# Tuning a nanobody against an HPr domain-containing protein

The target is an HPr domain-containing protein from Eubacteriales: MSEMMIKFQNPEEVLDFVNKVAKYPFNMDMKRGRFVVDAKSILGIMNLGFNNPIELKIYDEDCEELKQEISKYAAA

The starting binder is a 119-residue nanobody: QVQLQESGGGLVQAGGSLRLSCAASGFTSSNASMGWYRQAPGKEREFVAWILGDGRTKYADSVKGRFTISRDNAKNTVYLQMNSLKPEDTAVYYCARIERESGIFEMYWGQGTQVTVSS

In silico complex, binder last:
Amino acid sequence: MSEMMIKFQNPEEVLDFVNKVAKYPFNMDMKRGRFVVDAKSILGIMNLGFNNPIELKIYDEDCEELKQEISKYAAA
Amino acid sequence: QVQLQESGGGLVQAGGSLRLSCAASGFTSSNASMGWYRQAPGKEREFVAWILGDGRTKYADSVKGRFTISRDNAKNTVYLQMNSLKPEDTAVYYCARIERESGIFEMYWGQGTQVTVSS
Repeated sequence: MSEMMIKFQNPEEVLDFVNKVAKYPFNMDMKRGRFVVDAKSILGIMNLGFNNPIELKIYDEDCEELKQEISKYAAA
Repeated sequence: QVQLQESGGGLVQAGGSLRLSCAASGFTSSNASMGWYRQAPGKEREFVAWILGDGRTKYADSVKGRFTISRDNAKNTVYLQMNSLKPEDTAVYYCARIERESGIFEMYWGQGTQVTVSS
């Protein structure tokens, strides 16, 4: 399992992110506080809100290509 | 042919109100996520308000408490009620809609409606 922190400013960024992660077969969850949603669900991710750090959990160790593709959304 | 048609823009004095409408036609889903962006001259397009398929709403911080997005699914129309308008709200307002096309998500845009807030 790999993890990184993610942040979105608007719906357009969520759409771009979902299209990128949907290309990969492994499961991914996003978590903010008590809330956990499927990282491949636009509705789920938008319900976590904008401008908040969100924990992305990637359930595969071979995910470096994905991490590079989504790096622009990495939170500090 | 899919289409988003904005209406309701115009000139209003600061402190005033306007209601924008966006009618969607030709789309296959009835409750897709939709919302509004705006672009002021010389600036990048910015997110304003969004309504999700389940009815939940999201707003940019700059408009929270002043703007309200709502939806009439029977009319395939989304509204933006803009209250307490400021000169900084002057922009072209664009309707946007997310649809799934051939396994990917696409964002569709209207042509825009001008909102001008005079001081």

Residues are numbered sequentially along each chain, not by an antibody scheme.

The site is largely helical. On one side, target Pro11, Glu12, Leu15, Val18, Asn19 and Ile42 meet the nanobody's CDR3 loop. On the other, target Leu43, Met46, Asn47 and Phe50 meet CDR2. The binder's framework also takes part: Tyr37 hydrogen-bonds to target Asn10, Arg45 forms a salt bridge with target Glu12, and Phe47 rests against target Asn10, Pro11 and Phe50.

All structures and outcomes here are computed, with each verdict resting on the score of a predicted interface rather than on an experiment. Each variant is built from, and compared with, the best design so far, called the template.

## 1. L52F

Binder Leu52, in CDR2, lies against target Leu43 and Met46. Replacing it with phenylalanine is predicted to be strongly deleterious, and the template stays. No reliable pose emerges, but the rigid ring may be too bulky for the space leucine fills.

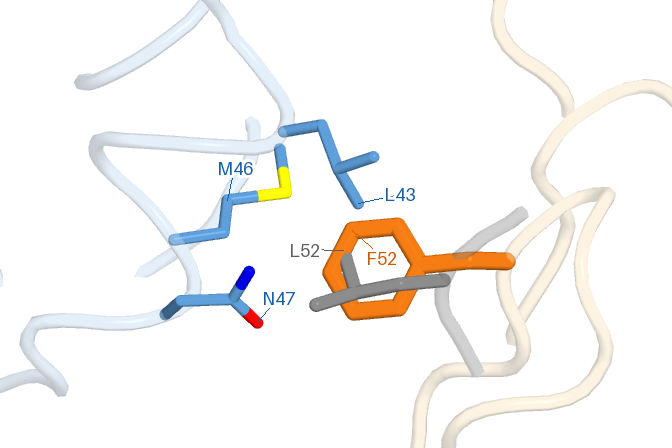
L52F is shown with the old side chain in gray, the new one in orange, and target Leu43, Met46 and Asn47 in blue. Only one of the repeated predictions is pictured each time, with dashes for its possible hydrogen bonds; the description keeps to bonds found in a majority of the models.

## 2. I98E

This mutation puts glutamate in place of CDR3 Ile98, which contacts target Leu15. It is expected to reduce affinity greatly. The complex is not modelled with confidence; a likely cost is stripping water from a charged group beside a hydrophobic residue.

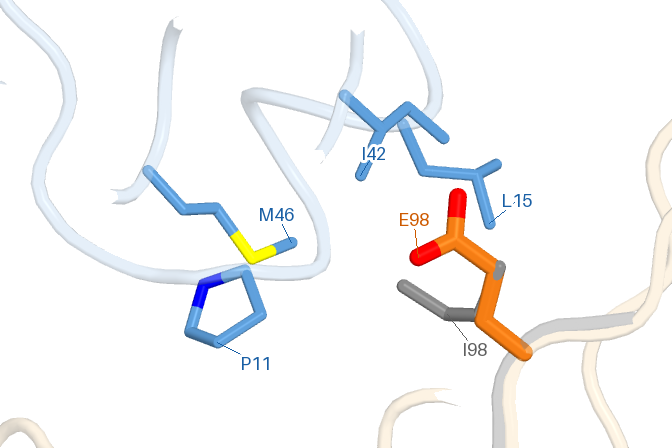
I98E is laid onto the template's pose, near target Pro11, Leu15, Ile42 and Met46.

## 3. F105T

In CDR3, Phe105 touches target Leu15, Val18 and Ile42, while its backbone hydrogen-bonds to target Asn19. The threonine variant is inferior by the score. Its placement is uncertain, though a small polar side chain would probably leave much of this hydrophobic patch uncovered.

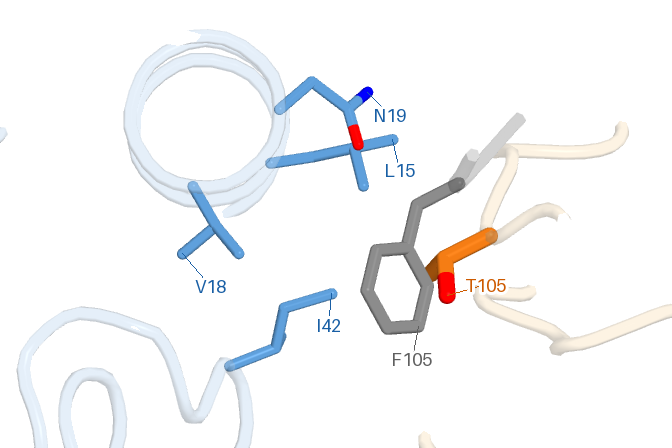
F105T appears with target Leu15, Val18, Asn19 and Ile42.

## 4. M107V

Valine replaces CDR3 Met107, which lies along target Pro11 and Glu12. A large reduction in affinity is expected. There is no trustworthy pose to inspect, but short, branched valine may lack methionine's reach and flexibility.

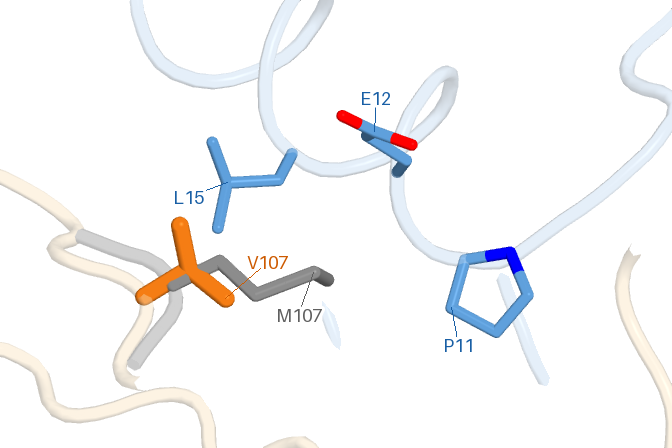
M107V is overlaid on the template's pose beside target Pro11, Glu12 and Leu15.

## 5. L52Y

Binder Leu52, the partner of target Leu43 and Met46, now becomes tyrosine. By the score, this variant is far inferior, and its binding mode is unresolved. Both aromatic replacements fare badly, which suggests trouble with the ring itself rather than the hydroxyl.

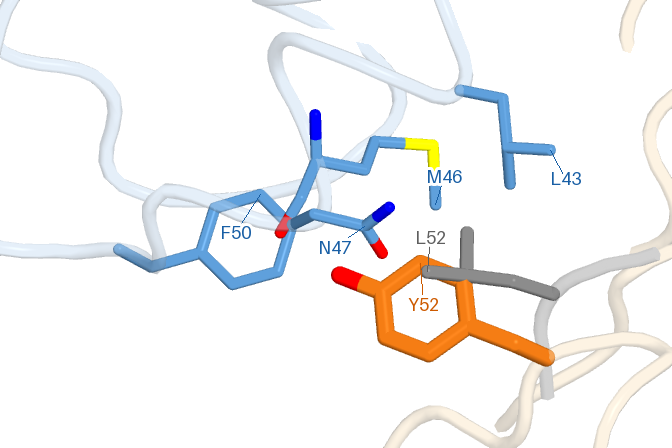
L52Y is drawn among target Leu43, Met46, Asn47 and Phe50.

## 6. M107F

Phenylalanine takes the place of binder Met107 next to target Pro11 and Glu12. The mutation is predicted to be deleterious and yields no dependable pose. It costs less than valine, so size may help, but a ring seems a poor substitute for a pliable chain.

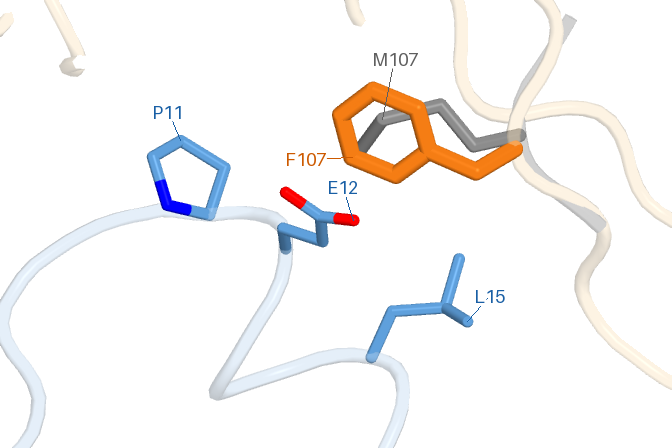
M107F is shown with target Pro11, Glu12 and Leu15.

## 7. I104V

Ile104 in CDR3 only grazes target Asn19, and valine shortens it by one carbon. The change is predicted to be neutral, so the template keeps isoleucine. Valine makes the same glancing contact, suggesting that the missing carbon does little at the interface.

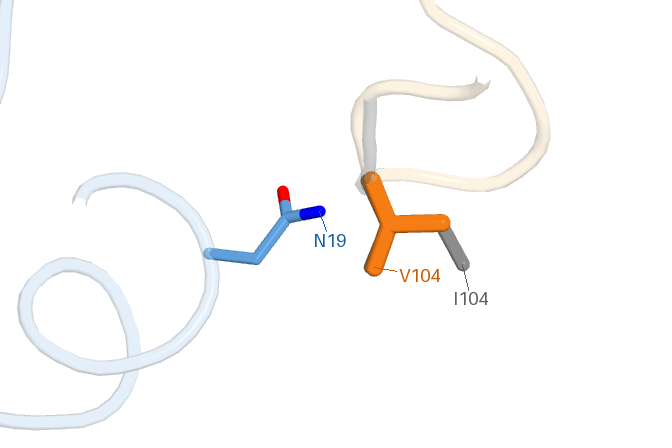
I104V appears beside target Asn19.

## 8. M107P

Here proline replaces binder Met107, the neighbor of target Pro11 and Glu12. This is expected to reduce affinity sharply, and the starting design remains the template. The binder cannot be placed reliably. Proline has little reach and restricts the backbone, so it may both lose contact and distort CDR3.

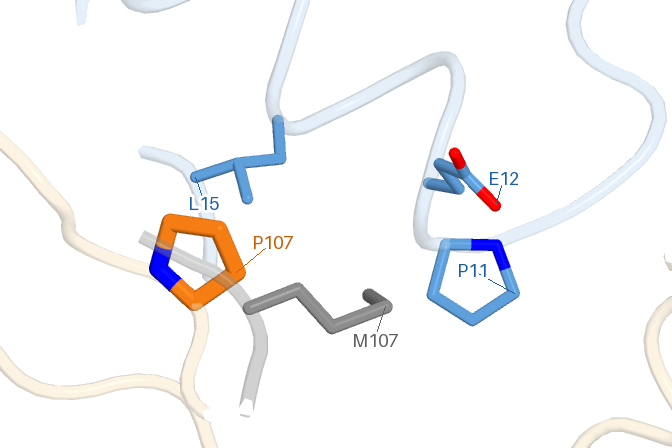
M107P is drawn alongside target Pro11, Glu12 and Leu15.

## 9. F105W

Binder Phe105, which covers target Leu15, Val18 and Ile42, becomes tryptophan. The mutation is expected to enhance affinity, and this variant becomes the template.

Trp105 keeps the contacts with Leu15 and Ile42 and the backbone hydrogen bond to target Asn19, but not the contact with Val18. Elsewhere, binder Ile98 now reaches target Ile42, while binder Asp54 loses touch with target Leu43. The broader ring plausibly fills the hydrophobic patch more snugly, together with Ile98.

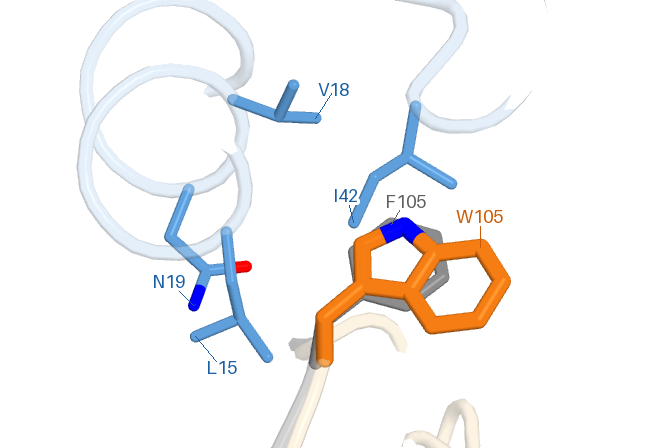
F105W is shown against target Leu15, Val18, Asn19 and Ile42.

## 10. R100E

Arg100 in CDR3 has no consistent contact with the target, and glutamate reverses its charge. The score is essentially unchanged, so arginine stays. Glu100 finds no steady partner either, which probably explains why so drastic a chemical change matters so little.

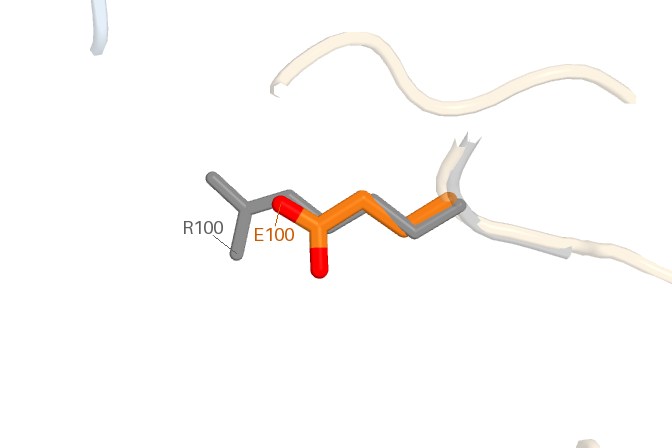
R100E is shown with no target residue close enough to be drawn.

## 11. E106Y

Tyrosine replaces CDR3 Glu106, which just brushes target Leu15. The variant is superior by the score, and E106Y joins F105W in the template. Tyr106 also touches Leu15 only lightly, so the contacts do not explain the gain. One possibility is that an uncharged residue sits more comfortably at the edge of a hydrophobic patch.

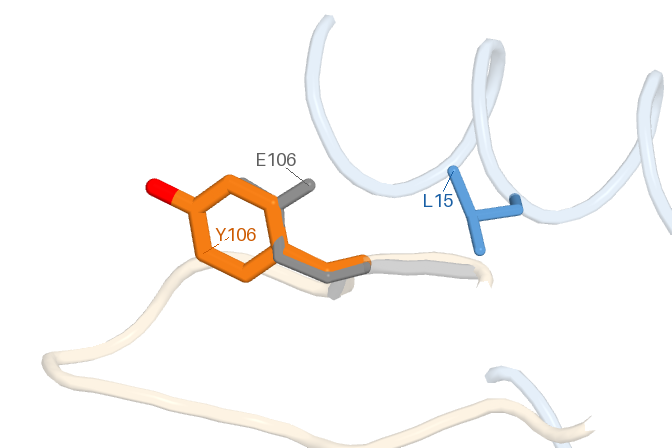
E106Y appears near target Leu15.

## 12. I104D

Binder Ile104, in marginal contact with target Asn19, changes to aspartate. The prediction is a deleterious effect, and the mutation is dropped. Asp104 skims target Asn19 and Lys23 without forming a salt bridge, and binder Leu52 regains a contact with target Leu43 seen in the starting design. Neither change explains the loss; aspartate's charge or backbone preferences may unsettle the loop.

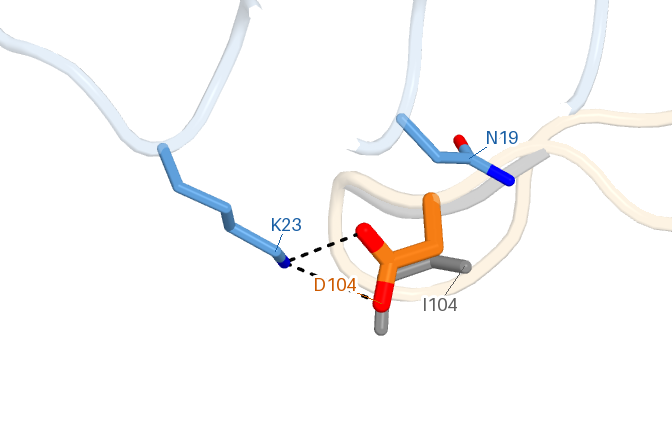
I104D is drawn with target Asn19 and Lys23.

## 13. W105A

Alanine removes the ring of binder Trp105, which rests on target Leu15 and Ile42. Affinity is expected to fall steeply, so tryptophan stays. Ala105 still touches Leu15 and keeps the backbone hydrogen bond to target Asn19, but no longer reaches Ile42. Binder Leu52 again picks up target Leu43. Since the hydrogen bond survives, the loss most likely reflects missing hydrophobic bulk.

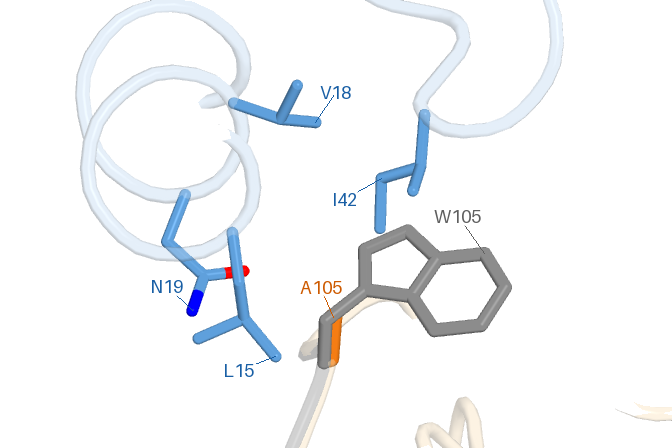
W105A is shown facing target Leu15, Val18, Asn19 and Ile42.

## 14. S33M

Ser33 in CDR1, which makes only faint contact with target Leu43, becomes methionine. The result is far inferior by the score and is not carried forward. Without a credible pose the cause is uncertain, but there may be no room for a long side chain. A light contact does not always mean empty space.

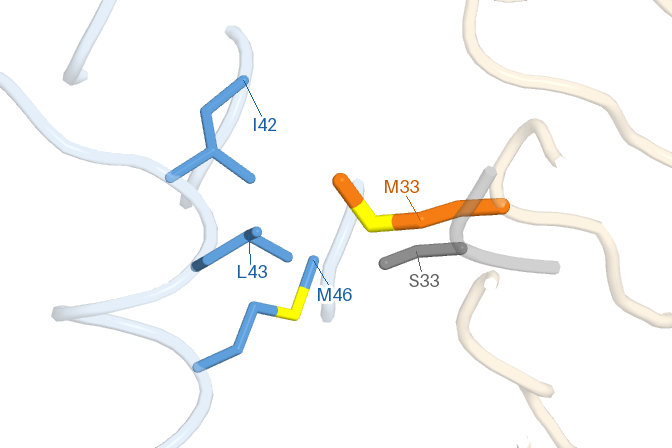
S33M appears with target Ile42, Leu43 and Met46.

## 15. R56N

Arg56 in CDR2 leans against target Asn47 and is replaced by asparagine. This is predicted to be strongly beneficial, and the template now carries R56N, F105W and E106Y.

Asn56 hydrogen-bonds to target Asn47, and so does binder Asp54. Binder Lys58 gains a contact with target Gly49, and binder Leu52 with target Leu43. That last contact also appears in inferior variants, so the hydrogen bonds are the likelier explanation. A short amide may let CDR2 settle around Asn47 in a way that long arginine does not.

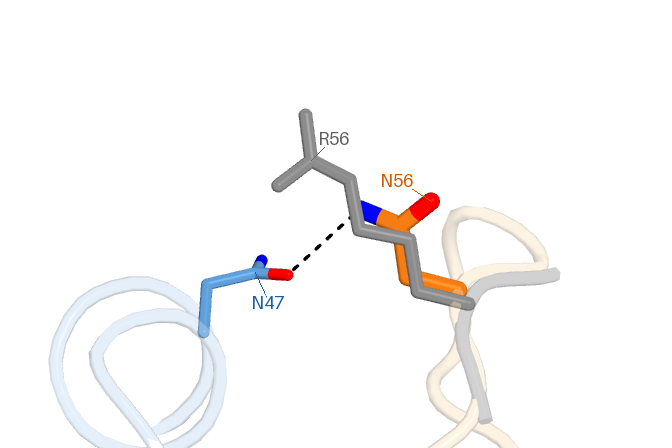
R56N is drawn next to target Asn47.

## 16. I104Q

Glutamine replaces binder Ile104 at its slight contact with target Asn19. The predicted effect is neutral, leaving the template as it is. Gln104 likewise only grazes Asn19. This position seems to tolerate polarity, so aspartate's penalty probably comes from its charge or shape.

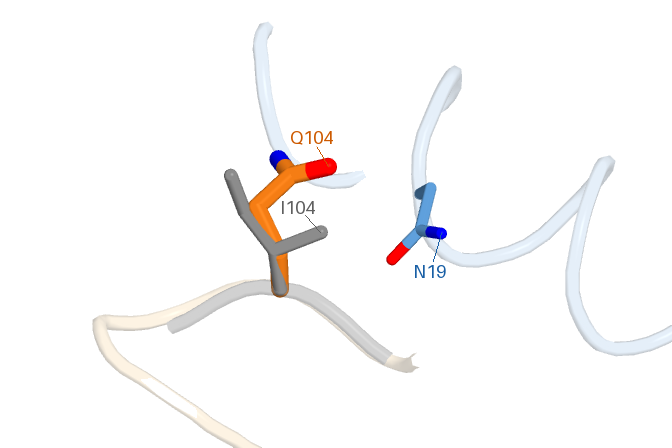
I104Q is shown beside target Asn19.

## The resulting design

The best design combines R56N, F105W and E106Y, and is far superior to the start by the score. Its interface is predicted with confidence.

Final sequence: QVQLQESGGGLVQAGGSLRLSCAASGFTSSNASMGWYRQAPGKEREFVAWILGDGNTKYADSVKGRFTISRDNAKNTVYLQMNSLKPEDTAVYYCARIERESGIWYMYWGQGTQVTVSS

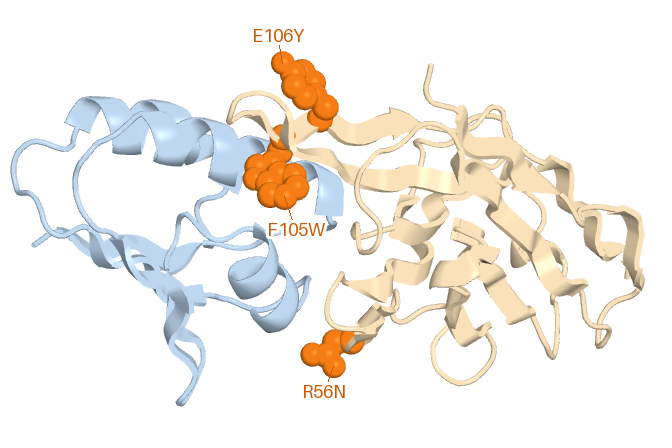
The whole final complex shows the target in pale blue and the binder in pale orange, with the side chains changed by R56N, F105W and E106Y as orange spheres.

## What this target wants from a binder

The predictions favor hydrophobic cover for target Leu15 and Ile42, supplied by a large aromatic at binder position 105, preferably tryptophan, and by isoleucine at 98. They also favor the binder's flexible Met107 along target Pro11, Glu12 and Leu15, and its aliphatic Leu52 against target Leu43 and Met46. Tyrosine is preferred to glutamate at binder position 106, for reasons the contacts leave open.

Target Asn47 is best served by short hydrogen-bonding partners, binder Asp54 and Asn56, with binder Lys58 bonding to its backbone. Binder Tyr37, Arg45, Phe47 and Trp50 engage the target stretch from Asn10 to Glu12 in both the starting and final models, although no variant tests them.

On the binder, the predictions argue against aromatics at 52, methionine at 33, acidic residues at 98 or 104, small side chains at 105, and valine, proline or phenylalanine at 107. Glutamate at 100 and valine or glutamine at 104 appear tolerated but bring no predicted gain.